The target was an Hpt domain-containing protein from Paracoccaceae.

Target sequence: MGLDAFQEVVDLFFIEVEEALEALMHGPGLEAQLHFLKGAALNLGFTEFAALCQSGETMAAAGRPREVRLHLIRAAYGTARDHFLAEWEWRLAA

Starting binder, a nanobody (VHH) numbered sequentially along its chain: QVQLQESGGGVVGPGGSLRLACAFSGRTFSEFIPAWFRQTPGEERDFVAAIVGERGRTSYGDFVEGRFTITRDNAKNTVNLQMNFLKPEDTADYYCAALEIDEGFRPTLYWGQGTQVTVSS

Predicted complex (target, then binder):
């Protein structure tokens, strides 16, 4: 199988992304924060989350950072994470 | 379609160093979690190292004990494994691997063809 060997890096991915999400806030660093989150999300196929990060990054770059809906971005992550972990644990048990 | 091609294997004496490279083609490594595994005859493949995330977080198999370093080179679309202080026990076929997670979160593991590392006693 080999899939279980990736467990540690998957855990490290979630730590990295969740630290960045915790620090996410409206302000001058928002564009860079969203750019980071978008890049990290693609490693694990979090494409909907990545798309929301991209949209927010674009909005922040256009001078409208306060219009970025951070709650939706956080919610999209939580949904993707829960779905990923359910599939991941299922595949490891197989 | 992604293709993985390893290079850099060879024969070295104990304590020597080798640098393996894995070139991704067709797609970029940023769409995957890249990794290295190794296999000795009659055994299953053992995990060596993986790298993930924008900050390049890494994980290593216990036997590595700080001797190997996985890195990536975005410009060359390659993932590398620097191996130092090699021991005869490190003799194996080394395989580049890439874990893809699709939109349904289904994992697929792609493999290279392998490159032989031999550490002569």
């Amino acid at each position: 199988m080999g899939l279980d060997a990736f467990q540690e890096v998957v855990d490290l991915f979630f730590i990295e992304v969740e630290e960045a999400l915790e620090a996410l806030m409206h302000g001058p660093g928002l564009e860079a924060q969203l750019h980071f989150l978008k890049g990290a999300a693609l490693n694990l196929g979090f494409t909907e989350f990545a798309a929301l990060c991209q949209s927010g990054e674009t909005m922040a770059a256009a001078g409208r950072p306060r219009e970025v809906r951070l709650h939706l971005i956080r919610a999209a992550y939580g949904t993707a994470r829960d779905h990923f972990l359910a599939e991941w644990e299922w595949r490891l048990a197989a | 379609q992604v293709q993985l091609q390893e290079s850099g294997g060879g024969v070295v004496g104990p304590g020597g160093s080798l640098r393996l490279a894995c070139a991704f083609s067709g797609r970029t490594f940023s769409e995957f979690i890249p990794a290295w595994f190794r296999q000795t005859p009659g055994e299953e493949r053992d995990f060596v190292a993986a790298i993930v995330g924008e900050r390049g977080r890494t994980s290593y198999g216990d036997f590595v004990e700080g001797r190997f370093t996985i890195t990536r080179d975005n410009a060359k679309n390659t993932v590398n494994l620097q191996m130092n202080f090699l021991k005869p026990e490190d003799t194996a076929d080394y395989y580049c691997a890439a874990l893809e997670i699709d939109e349904g979160f289904r994992p697929t593991l792609y493999w290279g063809q392998g490159t032989q590392v031999t550490v002569s006693s």

All the complexes described here were modeled, and the binding outcomes are predictions drawn from them rather than measurements.

Round 1 tried E103H in the binder's CDR3, which was predicted to make it bind the target far worse. Glu103 had rested against the target's Thr47, and with histidine there the binder could not be placed reliably. The negative charge or the shape of glutamate may have mattered, but that one contact did not explain so large a loss. The starting design remained the parent, the best design so far and the base for the next round.

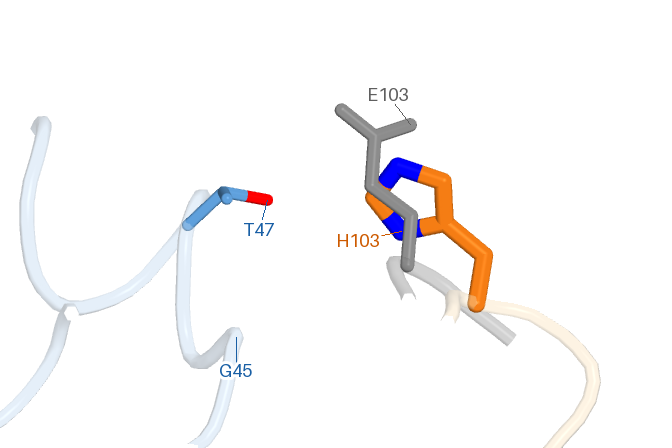
E103H laid onto the parent's pose near target Gly45 and Thr47, with the old side chain gray, the new one orange and target residues blue. These views use one predicted model apiece and draw its polar contacts as dashes; a bond that most other predictions lack is treated as absent in the text.

In round 2, the binder with A50L in CDR2 and E103Y in CDR3 was expected to bind far less avidly than the parent. The small Ala50 had sat against the target's Phe6 and Val9, and Glu103 against its Thr47. Both replacements added bulk, but the variant gave no dependable pose, and their effects could not be separated. Neither was kept.

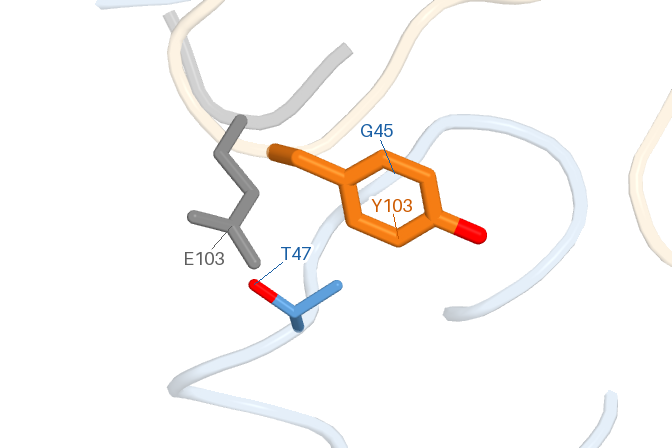
E103Y laid onto the parent's pose, with target Gly45 and Thr47.

In round 3, R55L in CDR2 improved predicted binding. Like the arginine, Leu55 lay against the target's Glu16 and Phe36, and it added a backbone hydrogen bond to Glu16. A compact nonpolar side chain plausibly suited the aromatic ring better. Elsewhere, binder Arg57 lost its salt bridge to Glu16, and binder Arg106 lost contact with the like-charged target Arg91. This variant became the parent.

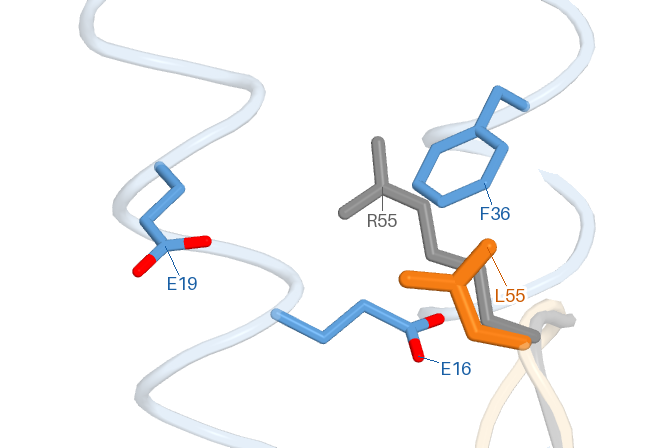
R55L with target Glu16, Glu19 and Phe36.

In round 4, the binder bearing V52F in CDR2 and I101V in CDR3 was modeled as engaging the target less tightly than the parent. Val52 had touched target Val9, Phe13 and Asn43; phenylalanine kept the first two and reached Leu12 and Glu16 instead of Asn43. Val101 retained the isoleucine's contacts with target Leu44 and Phe84. Other contacts shifted, with binder Phe32 gaining a backbone hydrogen bond to Asn43 and binder Glu54 losing one to Glu16. The large ring may have disturbed the fit, though it was not tested alone. The pair was dropped.

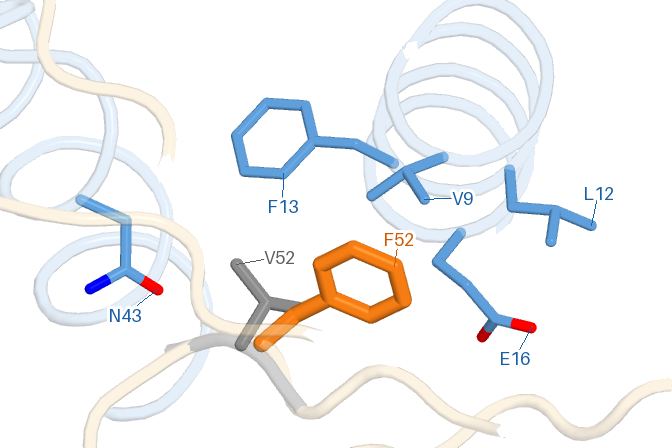
V52F, with the parent laid onto the new pose, among target Val9, Leu12, Phe13, Glu16 and Asn43.

Round 5 combined L55Y in CDR2 with G104R in CDR3, and predicted engagement of the target waned. Tyr55 still met target Phe36 but lost the leucine's packing and backbone hydrogen bond with target Glu16. Binder Glu54 also lost its bond to Glu16, although the salt bridge from binder Arg57 returned. Arg104, like the glycine, only grazed target Glu87. The contacts thus pointed toward position 55 without proving it responsible, and the parent stayed.

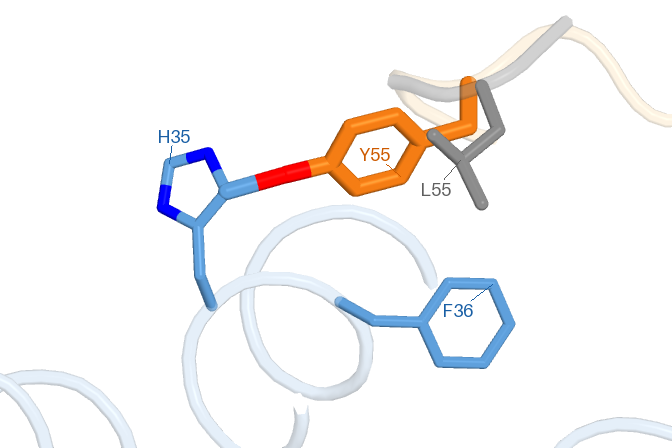
L55Y, with the parent laid onto the new pose, beside target His35 and Phe36.

In round 6, E54M in CDR2 left predicted affinity higher. Met54 kept the glutamate's backbone hydrogen bond to target Glu16 and covered the same target residues, Phe36, Gly39 and Ala40. That patch is nonpolar, so a flexible, uncharged side chain was probably easier to bury there than a carboxylate, especially with the acidic Glu16 nearby. Binder Phe32 also gained a backbone hydrogen bond to target Asn43, while binder Arg106 again approached target Arg91. E54M was carried forward alongside R55L.

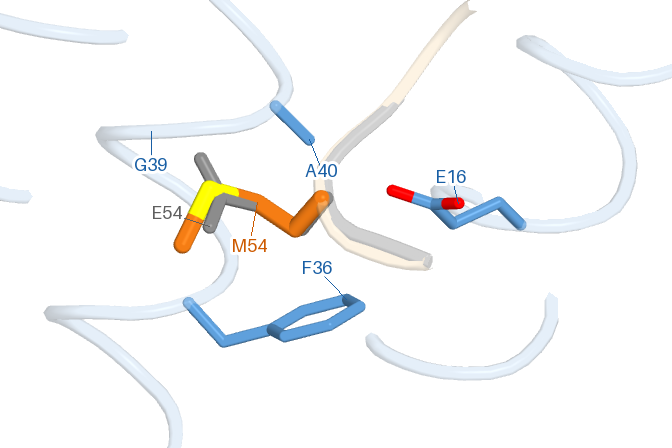
E54M with target Glu16, Phe36, Gly39 and Ala40.

Round 7 introduced F105Y in CDR3, and the binder was predicted to bind about the same. Phe105 had nestled among the target's Phe46, Ala80, His83, Phe84 and Glu87, and tyrosine kept all but Glu87. The shared aromatic ring seemed to do the work, with no evident benefit from the hydroxyl. The parent kept phenylalanine.

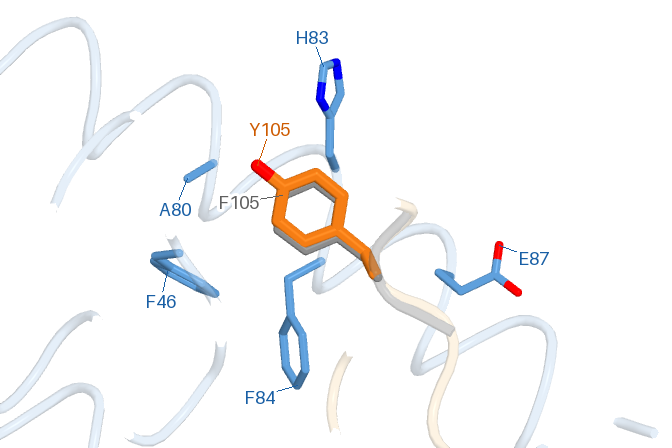
F105Y among target Phe46, Ala80, His83, Phe84 and Glu87.

In round 8, the binder with E103H and F105Y was expected to bind far less avidly than the parent. Glu103 had only brushed target Thr47, while Phe105 had occupied the site around target Phe46 and Phe84. No reliable complex emerged for the variant, which was discarded. Since F105Y alone had been tolerated in this parent, E103H was the likely cause.

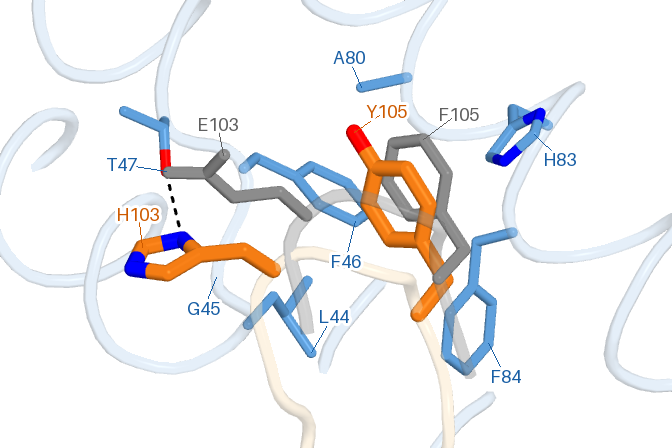
F105Y and E103H with target Leu44, Gly45, Phe46, Thr47, Ala80, His83 and Phe84.

In round 9, G104N in CDR3 had essentially no effect on predicted binding. Asparagine, like glycine, made only glancing contact with target Glu87, so its amide apparently found no useful partner. Binder Phe32 lost its backbone hydrogen bond to target Asn43 at no obvious cost. The replacement was not adopted.

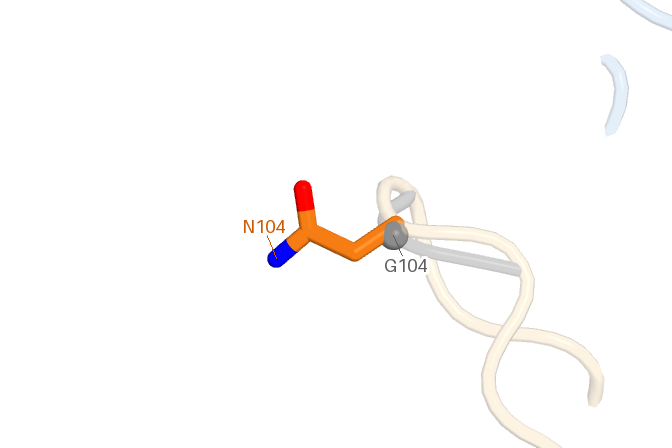
G104N, with no target residue near enough to draw.

In round 10, the binder bearing E103H alone, now on the parent with Met54 and Leu55, was modeled as engaging the target far less tightly. Again it could not be placed with confidence, and Glu103 stayed. The glutamate's faint contact with target Thr47 did not account for this. A role in holding the shape of CDR3 was possible but not shown.

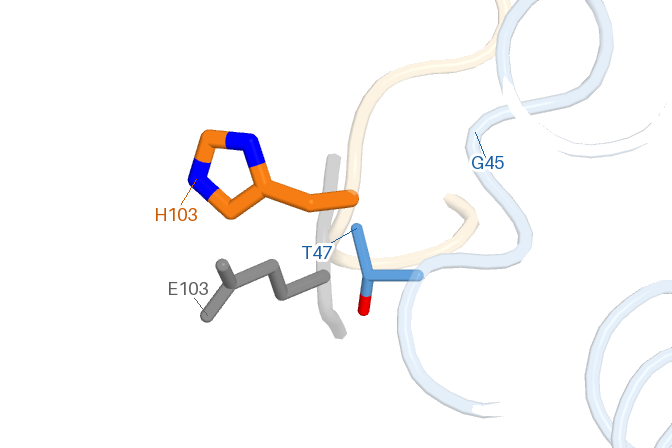
E103H near target Gly45 and Thr47.

Round 11 paired G104N with F105Y, and predicted engagement persisted about unchanged. Asn104 had no lasting contact with the target, where glycine had grazed Glu87. Tyr105 again held target Phe46, Ala80, His83 and Phe84 while letting go of Glu87. Two individually neutral replacements were thus neutral together, and the parent was retained.

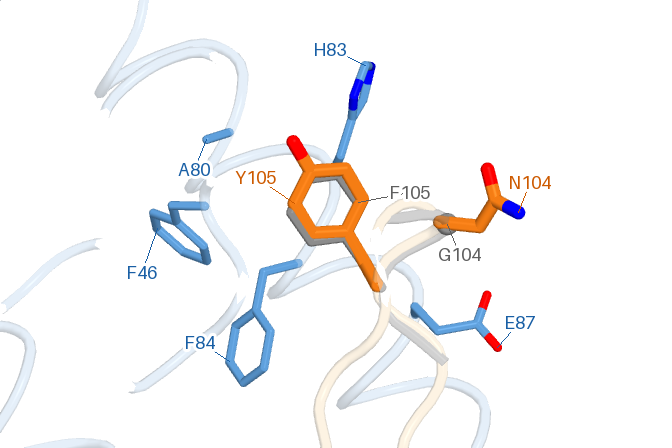
F105Y and G104N with target Phe46, Ala80, His83, Phe84 and Glu87.

In round 12, F29V in CDR1 together with G104N left computed affinity roughly where it was. Phe29 had only skimmed target Asn43, as Gly104 had target Glu87, and neither new residue made a stable contact. Both positions appeared peripheral, which would explain why even removing an aromatic ring mattered little. Neither replacement was taken forward.

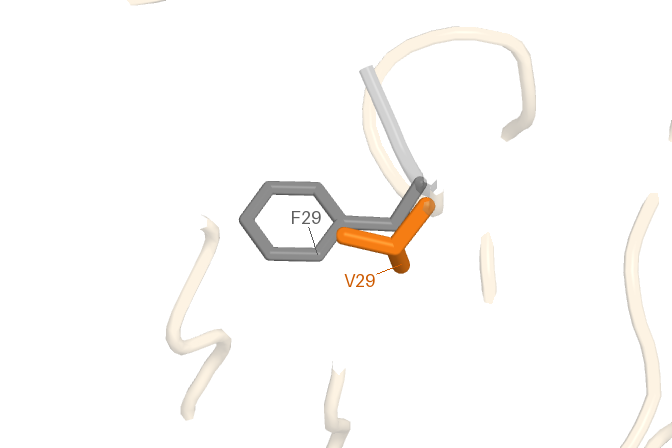
F29V, with no target residue close enough to show.

Round 13 made M54L and L55R in CDR2, which were predicted to make binding far worse. Leu54 kept the methionine's contacts with target Phe36 and Gly39 but lost Ala40, and Arg55 touched only Phe36. Both positions lost their backbone hydrogen bonds to target Glu16, and a regained salt bridge from binder Arg57 to Glu16 did not compensate. Reversing round 3 probably contributed, and branched leucine may have fitted position 54 less well than methionine, but their shares were unresolved. The parent stood.

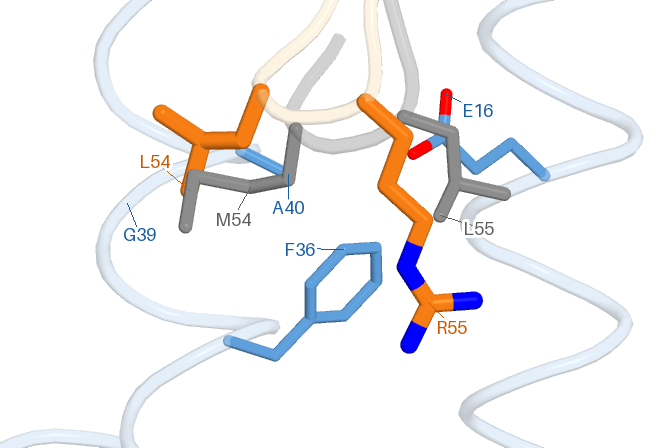
M54L and L55R with target Glu16, Phe36, Gly39 and Ala40.

In round 14, the binder with M54A was expected to bind less avidly than the parent. Alanine preserved the backbone hydrogen bond to target Glu16 and the contacts with target Phe36 and Ala40, but no longer reached Gly39. Binder Arg57 switched its salt bridge from target Glu19 to Glu16. This suggested that methionine contributed by covering the patch as well as by being uncharged, and Met54 stayed.

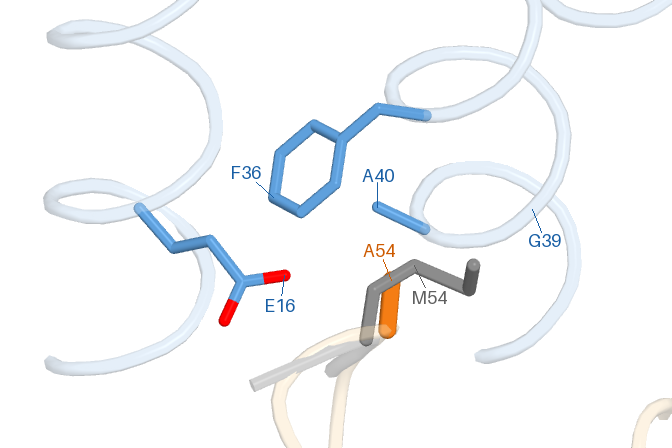
M54A beside target Glu16, Phe36, Gly39 and Ala40.

In round 15, T28S in CDR1 had no appreciable effect on predicted binding. Neither threonine nor serine made sustained contact with the target, so the missing methyl group presumably took nothing from the interface. The parent was unchanged.

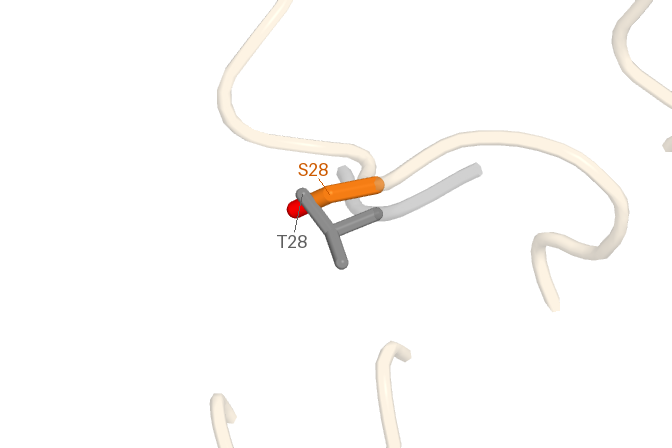
T28S, with no target residue within drawing range.

In round 16, the binder bearing M54F in CDR2 and P107Q in CDR3 was modeled as engaging the target far less tightly than the parent. Phe54 kept target Phe36 and Gly39 and reached His35, but lost Ala40 and the backbone hydrogen bond to Glu16. Gln107 kept the proline's contacts with target Leu3 and Arg91, adding Trp88 and a hydrogen bond to Arg91. A rigid ring may have displaced CDR2, or losing proline may have loosened CDR3 despite the added contacts. Neither was tested alone, and both were dropped.

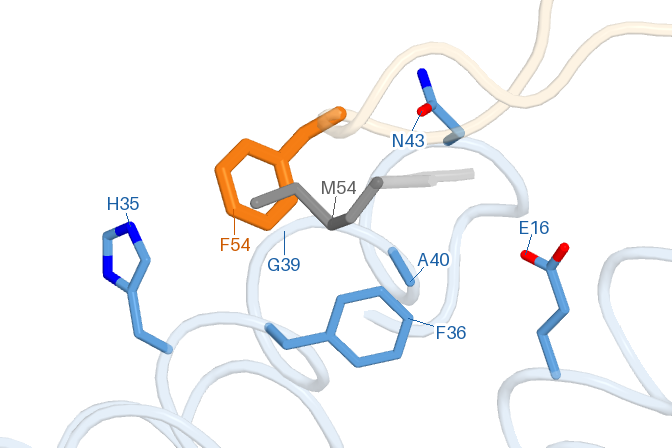
M54F among target Glu16, His35, Phe36, Gly39, Ala40 and Asn43.

Round 17 joined F32I in CDR1 with F105L in CDR3, and predicted engagement fell sharply. Ile32 lost the phenylalanine's backbone hydrogen bond to target Asn43. Leu105 gave up target Phe46, Ala80, His83 and Phe84, and merely brushed Glu87. Among wider shifts, binder Gly53 and Ser59 lost their hydrogen bonds to target Asn43 and Glu8, respectively. Vacating the largely aromatic site at 105 was a plausible cause, though F32I could also have contributed. The variant was set aside.

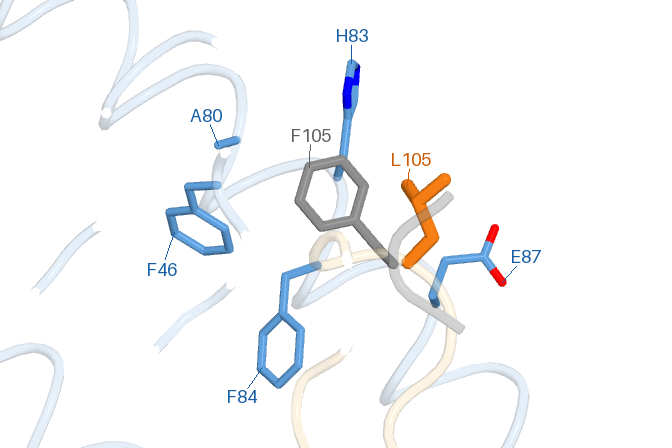
F105L with target Phe46, Ala80, His83, Phe84 and Glu87.

In round 18, A50I in CDR2 left predicted affinity far lower. Ala50 had lain against target Val9, and the isoleucine variant yielded no trustworthy pose. There was probably too little room for a larger, branched side chain, even a nonpolar one. That reading also fitted round 2, although A50L had come with E103Y there. Alanine was retained.

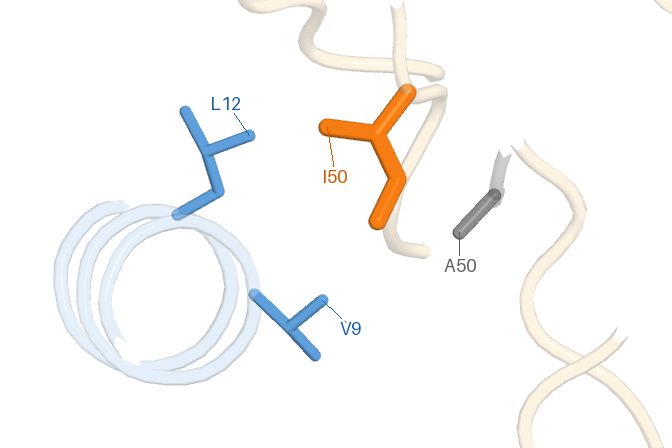
A50I near target Val9 and Leu12.

Round 19 combined S30G in CDR1 with I101V in CDR3, which were predicted to make the binder bind better. Gly30 kept the serine's backbone hydrogen bond to target Asn43 and added one between the two main chains, perhaps because glycine can adopt more backbone conformations. The shorter Val101 still touched target Leu44 and Phe84. Binder Phe37 gained contact with target Gly2, while binder Phe32 lost its bond to Asn43 and binder Arg57 its packing against target Glu16. Neither replacement could be credited alone, and both were carried forward.

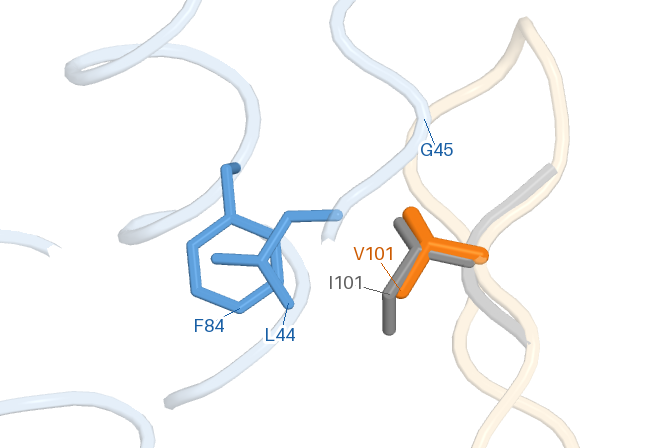
I101V with target Leu44, Gly45 and Phe84.

The best design overall came from round 19 and carried S30G, E54M, R55L and I101V. It was predicted to bind far better than the starting nanobody, and its interface was modeled with confidence.

Its sequence: QVQLQESGGGVVGPGGSLRLACAFSGRTFGEFIPAWFRQTPGEERDFVAAIVGMLGRTSYGDFVEGRFTITRDNAKNTVNLQMNFLKPEDTADYYCAALEVDEGFRPTLYWGQGTQVTVSS

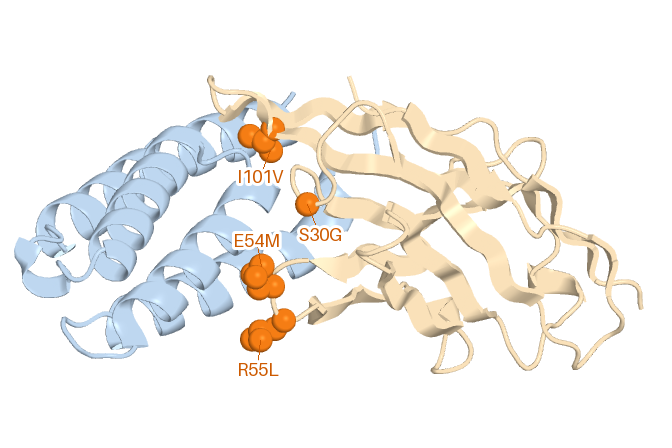
The whole final complex, with the target pale blue, the binder pale orange and the side chains that differ from the start as orange spheres.

For this target, the predictions favored a mostly nonpolar binding face secured by backbone hydrogen bonds. In CDR2 they favored a long, flexible methionine at 54 over target Phe36, Gly39 and Ala40, and leucine at 55, both bonded through the backbone to target Glu16. A salt bridge from binder Arg57 to Glu16 was no sign of improvement. Alanine at 50 and valine at 52 suited the surface around target Val9, while binder Gly30 and Gly53 held target Asn43. In CDR3 they favored an aromatic ring at 105, phenylalanine or tyrosine, against target Phe46, His83 and Phe84, with valine or isoleucine at 101 on target Leu44. Binder Ile33, Ala35, Phe37, Leu99 and Leu109 surrounded target Phe6, though none was varied.

The predictions argued against enlarging binder Ala50, trimming Met54 to alanine or replacing Glu103 with histidine, even though that glutamate made little direct contact. Variants with aromatic rings at binder positions 52, 54, 55 or 103, leucine at 54 or 105, or glutamine at 107 also fared poorly, although each was tried only alongside another replacement. The changes tried at the peripheral positions 28, 29 and 104 offered no predicted gain.